Researcher: The target is a DUF1476 domain-containing protein from Neorhizobium: MASTLRNRATALEDRFAYDQTYSFRAEARRNKLIGLWAASRLGLDDAEGFAVQMVRSSLENKSGSDVATQLRHEFDTAGVALSNDELQSKMHDLLRQALRDLEQA

The starting nanobody, numbered sequentially along its chain, is: QVQLVESGGGLVQAGGTLKLSCAASGSISRFNIMAWYRQAPGKQRELVASINRNDETSYADSVKGRFTISKDNAENTLYLRMNSLKPEDTAVYYCKATLYRRGSFVIYWGQGTQVTVSS

Predicted complex (target, then binder):
Amino acid sequence: MASTLRNRATALEDRFAYDQTYSFRAEARRNKLIGLWAASRLGLDDAEGFAVQMVRSSLENKSGSDVATQLRHEFDTAGVALSNDELQSKMHDLLRQALRDLEQA
Amino acid sequence: QVQLVESGGGLVQAGGTLKLSCAASGSISRFNIMAWYRQAPGKQRELVASINRNDETSYADSVKGRFTISKDNAENTLYLRMNSLKPEDTAVYYCKATLYRRGSFVIYWGQGTQVTVSS
Repeated sequence: MASTLRNRATALEDRFAYDQTYSFRAEARRNKLIGLWAASRLGLDDAEGFAVQMVRSSLENKSGSDVATQLRHEFDTAGVALSNDELQSKMHDLLRQALRDLEQA
Repeated sequence: QVQLVESGGGLVQAGGTLKLSCAASGSISRFNIMAWYRQAPGKQRELVASINRNDETSYADSVKGRFTISKDNAENTLYLRMNSLKPEDTAVYYCKATLYRRGSFVIYWGQGTQVTVSS
């Protein structure tokens, strides 16, 4: 009885940890992909460097996630139109791509 | 530094066409983005159209299908062809060029050219 309950609790904790790790990896990959896309729209030569810097900046904000705000600021400063609908659609599409990429790894 | 000089503005009747030019004092091929903005009296300056180094364009919804941005790297000139003009298009139009260097944007503005569309 006691060992069976402990085994079930451990399995639930492992599932919860796995789910949290997978979600974190998917969001990190999506943020990298959207950084590469944004660099192309901004006409930048070093797309990889820009994408890495964007991911690093999002982690430093401690909320870990407001890439949309960063992109809007960059696009507004640079002078590239980006509607909220376009941005949200792109972020959704790139999350799906990130999930596919993690399945290949 | 880079100077941007707009020309081609003027008075035109509704439904008419104008072509704006923005001549740069140096090579425009080095800019990451060039754009047209406009500012009507009492309103904030707003983005009208942009073009990046890869010739990808974007437009404000209010001008899509009527305005065309283009550039000529050999002549170092940015253009805005404005068709089917409306009185709401009346504004000072500004040229902007943006260069990404060392992790940040360097921004250049022109002085503006007046476009007036009469009904």

Modeller: Every structure and every effect on binding here comes from computation, with no experiment behind it.

Researcher: What does S50N+Y100L do to the starting design?

Modeller: It makes it far less likely to bind, by the model. Originally, the binder's Ser50 in CDR2 hydrogen-bonds to the backbone of target Gly79, and its Tyr100 in CDR3 rests against target Leu44. The variant has no reliable pose. Asparagine may be too large for the serine's place, but the two effects can't be separated.

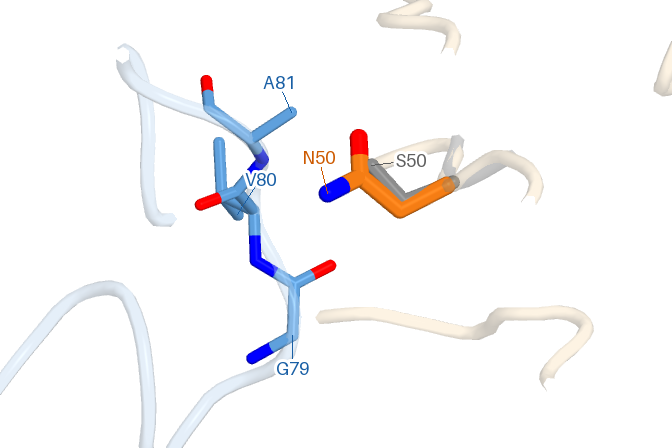
S50N overlaid on the starting pose near target Gly79, Val80 and Ala81, with the old side chain gray, the new one orange and the target blue. These views use one predicted model apiece and draw its polar contacts as dashes; the text goes by what most predictions agree on, which may be fewer bonds.

Researcher: And I33V+E56I?

Modeller: This variant is predicted to be more likely to bind, and becomes the baseline. In CDR1, Val33 keeps the isoleucine's hydrophobic contacts with target Leu42, Ala78 and Val80. Position 56 in CDR2 only grazes target Ser40 and Arg41, before and after. The binder's Asn52 gains packing against target Gly43, and its Phe105 against target Leu44, so the smaller valine may let the surfaces settle closer.

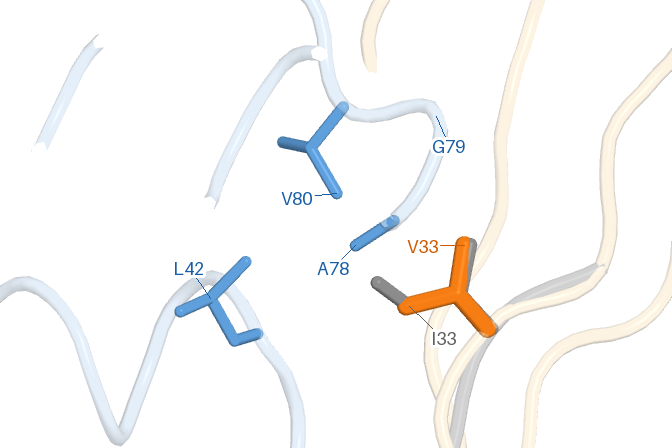
I33V beside target Leu42, Ala78, Gly79 and Val80.

Researcher: How about V33P+K96R?

Modeller: Binding becomes much less likely in the model, which finds no dependable pose. The baseline uses Val33 for hydrophobic packing and Lys96, in CDR3, for a hydrogen bond to the backbone of target Thr77. Proline could distort the binder's backbone, and arginine's broader tip may not fit where lysine's does.

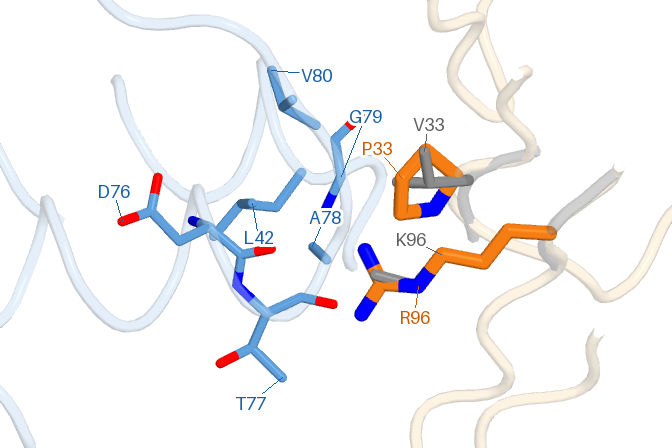
V33P+K96R overlaid on the baseline pose, with target Leu42 and Asp76 through Val80.

Researcher: What happens with T98I+F105L in CDR3?

Modeller: By the model, it is less likely to bind. Ile98 still touches target Ala78 but lacks the threonine's hydrogen bond to that backbone. The binder's Phe105 covers target Leu42, Leu44, Thr77 and Ala78, whereas leucine just brushes Thr77. Binder Val33 also loses Ala78. Leucine seems too small to span this patch.

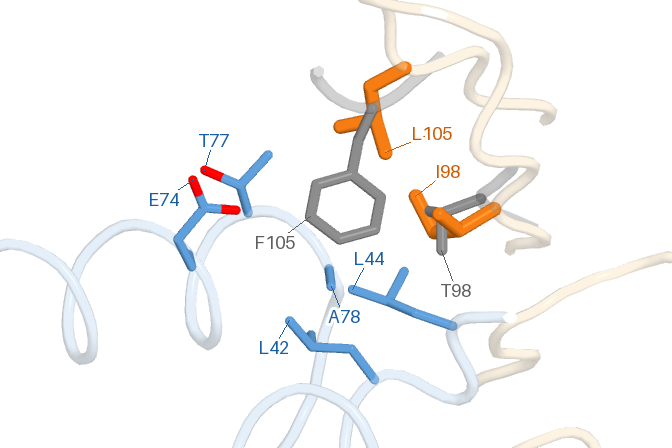
T98I+F105L with target Leu42, Leu44, Glu74, Thr77 and Ala78.

Researcher: What about N32V+N52D?

Modeller: The predicted chance of binding falls sharply, and the pose is uncertain. The binder's Asn32, in CDR1, hydrogen-bonds to the backbone of target Gly43, and its Asn52, in CDR2, to that of target Ser40 and Arg41. A helix ends there, probably exposing carbonyl oxygens that suit hydrogen-bond donors. Neither new side chain can donate, and aspartate adds a negative charge.

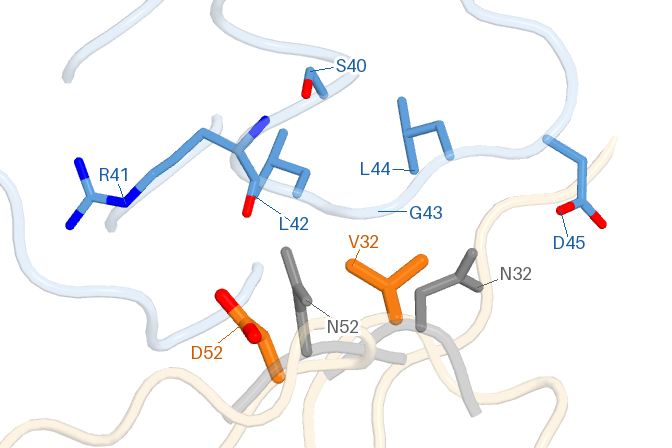
N32V+N52D beside target Ser40 through Asp45.

Researcher: How does S50V+Y100R fare?

Modeller: It is far less likely to bind, by the model. Arg100 keeps the contact with target Leu44 and adds a salt bridge to target Glu74. But Val50 has no hydroxyl to bond with target Gly79, the binder's framework Leu47 loses target Gly79 and Val80, and its Val33 loses target Ala78. I suspect the valine unseats this loop, outweighing the new charge pair.

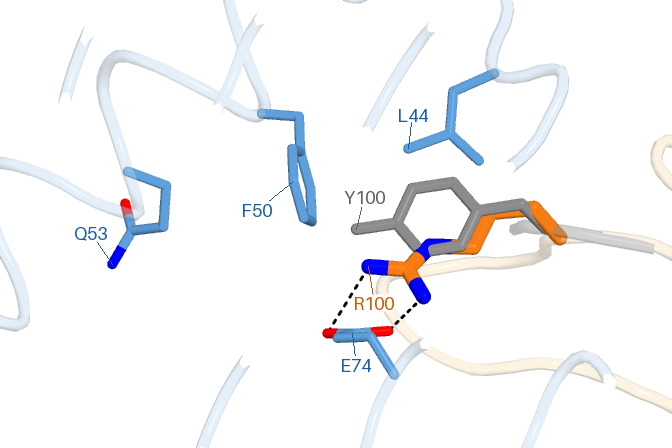
Y100R with target Leu44, Phe50, Gln53 and Glu74.

Researcher: And R53L+Y100V?

Modeller: The model rates this one much less likely to bind. In CDR2, Leu53 still touches target Gly43 but cannot form the arginine's salt bridge with target Asp45. Val100 keeps target Leu44, yet the binder's Val33 and Phe105 both lose target Leu42, and Phe105 loses Leu44 too. The missing charge and the looser packing could each contribute.

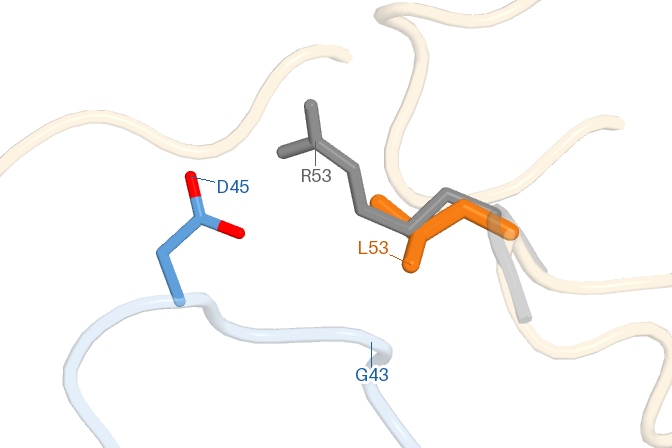
R53L beside target Gly43 and Asp45.

Researcher: What comes of N32G+K96Q?

Modeller: A variant far less likely to bind, with no pose the model trusts. Glycine removes the side chain that bonds to target Gly43. Glutamine is shorter than lysine and uncharged, so it may hold the backbone of target Thr77 poorly. Either loss could be responsible.

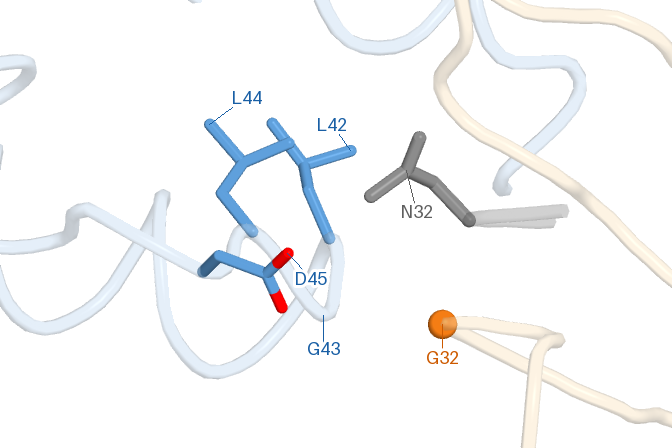
N32G with target Leu42, Gly43, Leu44 and Asp45.

Researcher: What does S58Y+Y100E do?

Modeller: Modelled binding is much less likely, and no clear pose emerges. The binder's Ser58, in CDR2, hydrogen-bonds to the backbone of target Ala81, where a tyrosine may be too bulky. Glutamate at 100 would put a negative charge near target Glu74, in place of a ring resting on target Leu44.

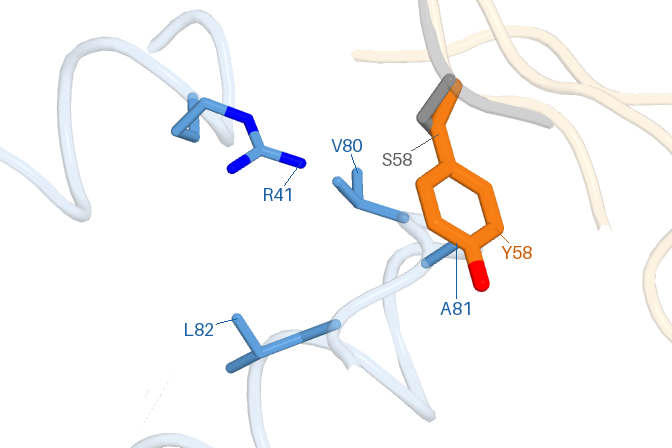
S58Y overlaid on the baseline pose near target Arg41, Val80, Ala81 and Leu82.

Researcher: How about T98A+Y100R?

Modeller: This is more likely to bind, by the model, and both replacements join the baseline. Ala98 gives up the hydrogen bond to target Ala78 but still packs there, so that bond looks dispensable and a small side chain may fit better. Arg100 lies against target Leu44 and pairs with target Glu74. Its presence here also points to Val50 as the problem in S50V+Y100R.

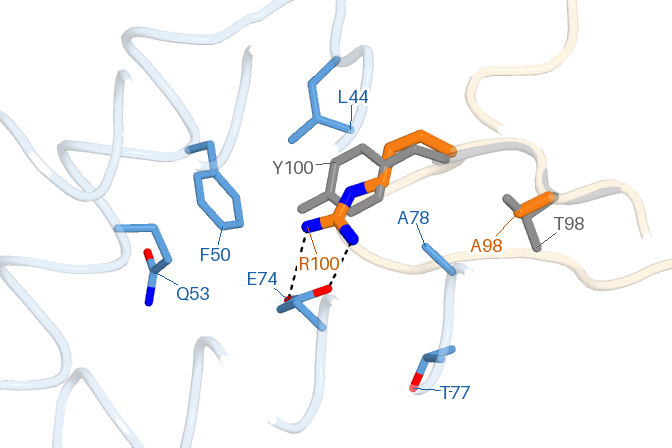
T98A+Y100R with target Leu44, Phe50, Gln53, Glu74, Thr77 and Ala78.

Researcher: And S50T+F105G?

Modeller: The variant is predicted to be far less likely to bind, and its placement is unresolved. Glycine strips away the ring covering the target's hydrophobic patch. Threonine keeps a hydroxyl for target Gly79, though its extra methyl could crowd the site. With the ring gone too, I can't judge threonine separately.

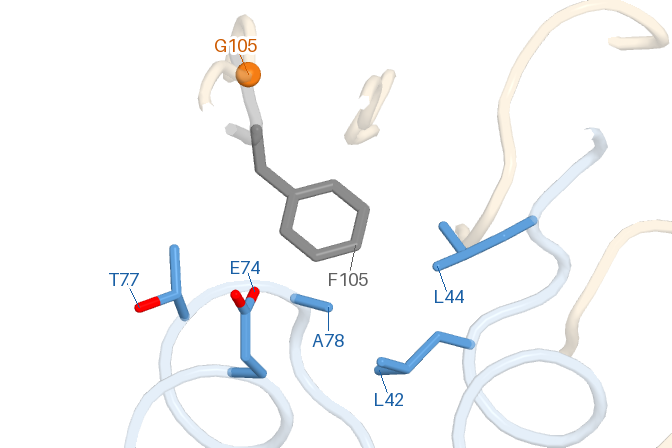
F105G overlaid on the baseline pose near target Leu42, Leu44, Glu74, Thr77 and Ala78.

Researcher: What happens with N32F+F105E?

Modeller: Binding is much less likely by the model, again without a trustworthy pose. Phenylalanine at 32 cannot make the asparagine's hydrogen bond to target Gly43. Glutamate at 105 would bring charge to the target's Leu42 and Leu44 and sit near its Glu74, probably a poor match on both grounds.

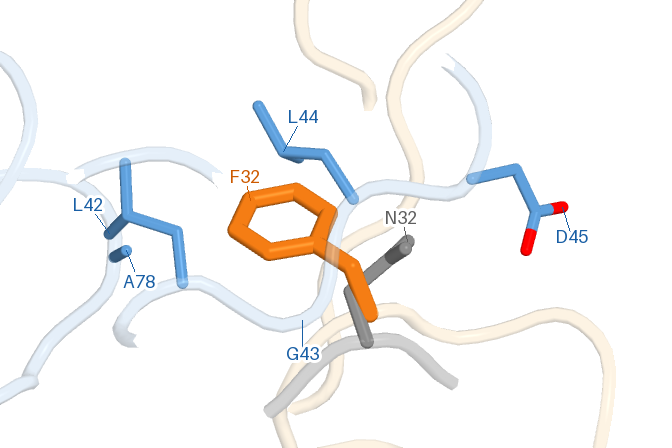
N32F with target Leu42 through Asp45 and Ala78.

Researcher: What about R53K+F105W?

Modeller: It is about as likely to bind as the baseline, by the model, so neither replacement is kept. Lys53 preserves the salt bridge to target Asp45, though not the packing on target Gly43. Trp105 covers the same patch as phenylalanine and adds a hydrogen bond to target Glu74. Keeping a positive charge and a large ring appears sufficient.

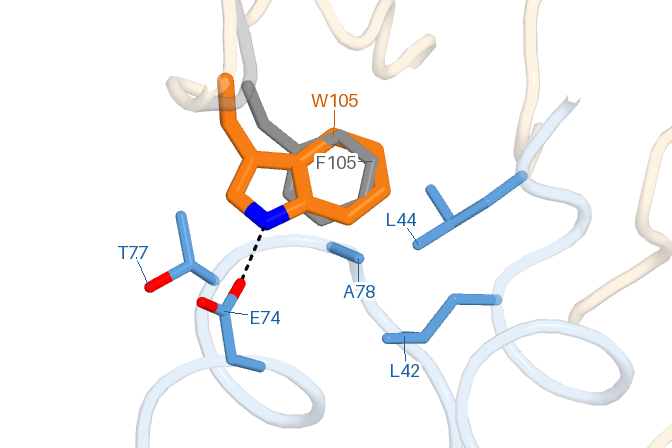
F105W with target Leu42, Leu44, Glu74, Thr77 and Ala78.

Researcher: How does N52G+F105H fare?

Modeller: The model finds it less likely to bind. Gly52 loses the backbone bonds to target Ser40 and Arg41. His105, smaller and more polar than phenylalanine, keeps target Thr77 and Ala78 but neither leucine. The binder's Asn32 shifts its hydrogen bond from target Gly43 to Leu42, and its Ser58 releases target Ala81, suggesting a shifted fit.

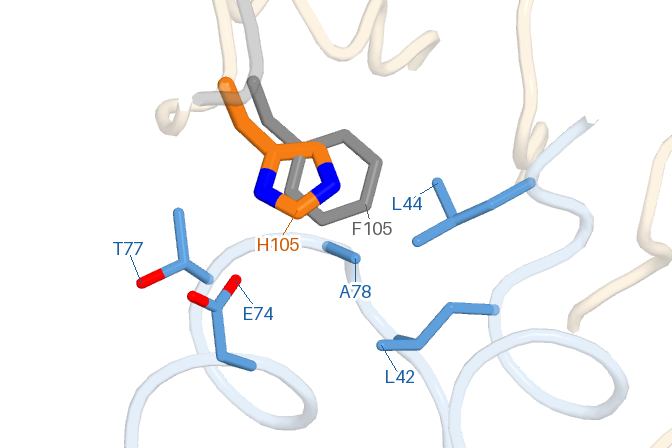
F105H beside target Leu42, Leu44, Glu74, Thr77 and Ala78.

Researcher: And G103T+F105R?

Modeller: Predicted binding becomes less likely. In CDR3, Gly103 only skims target Glu74, and threonine makes no lasting contact. Arg105 forms a salt bridge with that glutamate and touches target Thr77, but leaves target Leu42, Leu44 and Ala78. The binder's Ile107 also loses Thr77. A charge pair seems a poor trade for the hydrophobic cover.

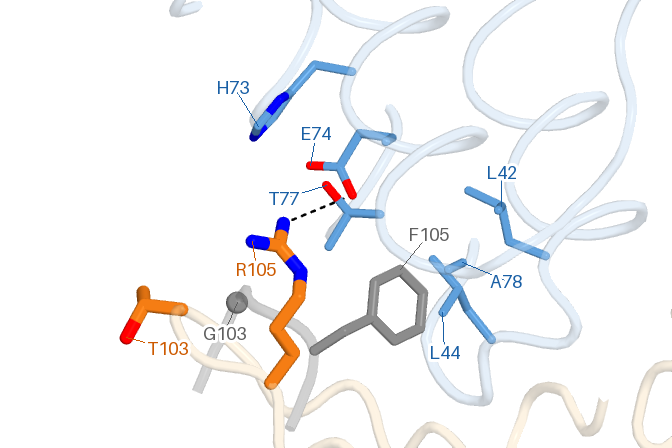
G103T+F105R with target Leu42, Leu44, His73, Glu74, Thr77 and Ala78.

Researcher: What does N54G+R100Y do?

Modeller: The modelled likelihood of binding is essentially unchanged, and the baseline stays. The binder's Asn54, in CDR2, is only lightly in touch with target Ser40 and Gly43, and glycine loses that. Tyr100 retains target Leu44 without the salt bridge to target Glu74. That hints that the bridge adds little and that T98A supplied much of the earlier gain, though N54G clouds the comparison.

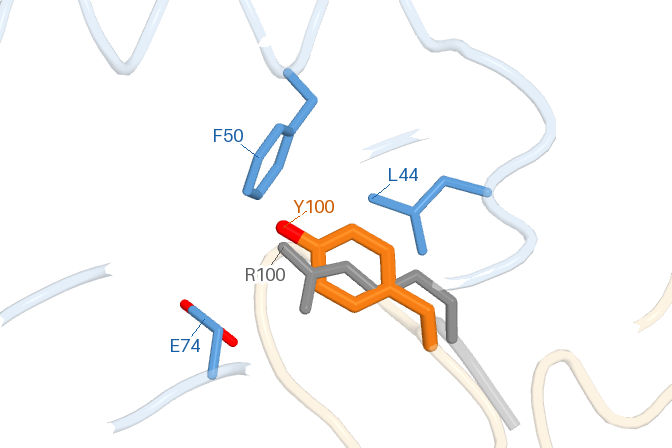
R100Y with target Leu44, Phe50 and Glu74.

Researcher: How about I56G+F105W?

Modeller: By the model, it is neither more nor less likely to bind, and it isn't adopted. Gly56 drops a marginal contact with target Ser40 and Arg41, while Trp105 again covers the patch and bonds to target Glu74. Unless the effects cancel, the side chain at 56 matters little, which would point to I33V in the first improvement.

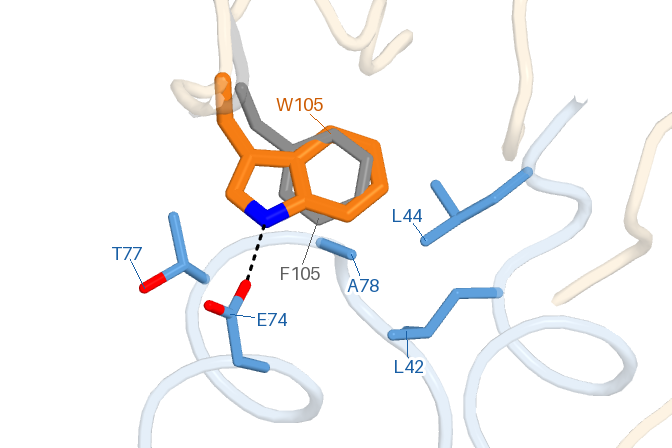
F105W against target Leu42, Leu44, Glu74, Thr77 and Ala78.

Researcher: What happens with R53G+S58H?

Modeller: That variant is less likely to bind, according to the model. Gly53 loses both the salt bridge to target Asp45 and the packing on target Gly43. His58 leans on target Ala81 instead of bonding to its backbone, and the binder's Leu47 loses target Val80. Either polar loss could explain the drop.

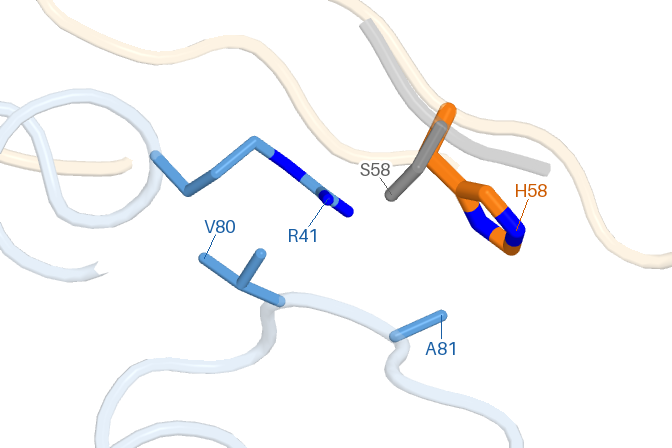
S58H with target Arg41, Val80 and Ala81.

Researcher: And N54G+F105W?

Modeller: The predicted chance of binding stays about level, so the baseline stands. Gly54 has no stable contact, and the binder's Arg53 stops packing on target Gly43. Trp105 keeps the phenylalanine's contacts and bonds to target Glu74. With different partner replacements giving the same result, tryptophan looks like an equivalent of phenylalanine here.

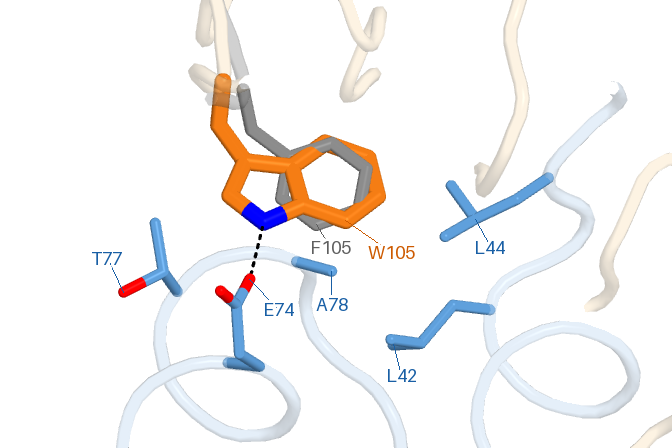
F105W alongside target Leu42, Leu44, Glu74, Thr77 and Ala78.

Researcher: Which design comes out best overall?

Modeller: The one carrying I33V+E56I+T98A+Y100R, which the model places confidently and rates more likely to bind than the start: QVQLVESGGGLVQAGGTLKLSCAASGSISRFNVMAWYRQAPGKQRELVASINRNDITSYADSVKGRFTISKDNAENTLYLRMNSLKPEDTAVYYCKAALRRRGSFVIYWGQGTQVTVSS

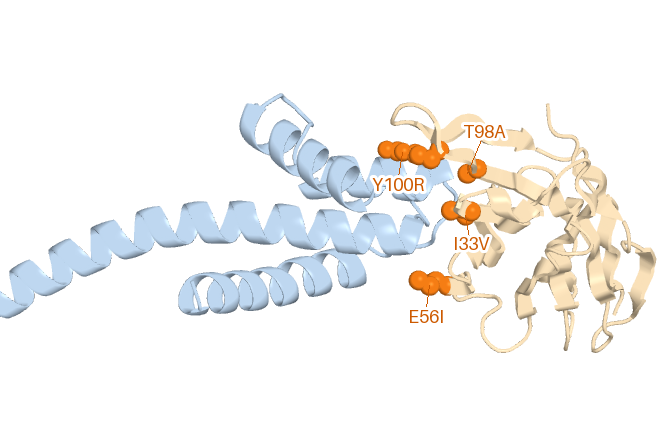
The final complex, with the target pale blue, the binder pale orange and the side chains that differ from the start as orange spheres.

Researcher: So what does this target want from a binder?

Modeller: The predictions favor hydrophobic cover over the target's Leu42, Leu44, Thr77, Ala78 and Val80. On the binder, that means phenylalanine or tryptophan at 105, compact valine at 33 and alanine at 98, and arginine or tyrosine at 100. Framework Leu47 covers target Gly79 through Ala81.

They also favor keeping the binder's hydrogen bonds to the target's backbone: Asn32 to Gly43, Asn52 to Ser40 and Arg41, Ser50 to Gly79, Ser58 to Ala81, and Lys96 to Thr77. Arginine or lysine at 53 suits target Asp45, while binder positions 54 and 56 look tolerant.

They disfavor smaller or charged side chains at 105, larger ones at 50 and 58, losing the donors at 32 and 52 or the charge at 53, and trading packing for a salt bridge to target Glu74. Because the replacements come in pairs, each single-position preference remains an inference.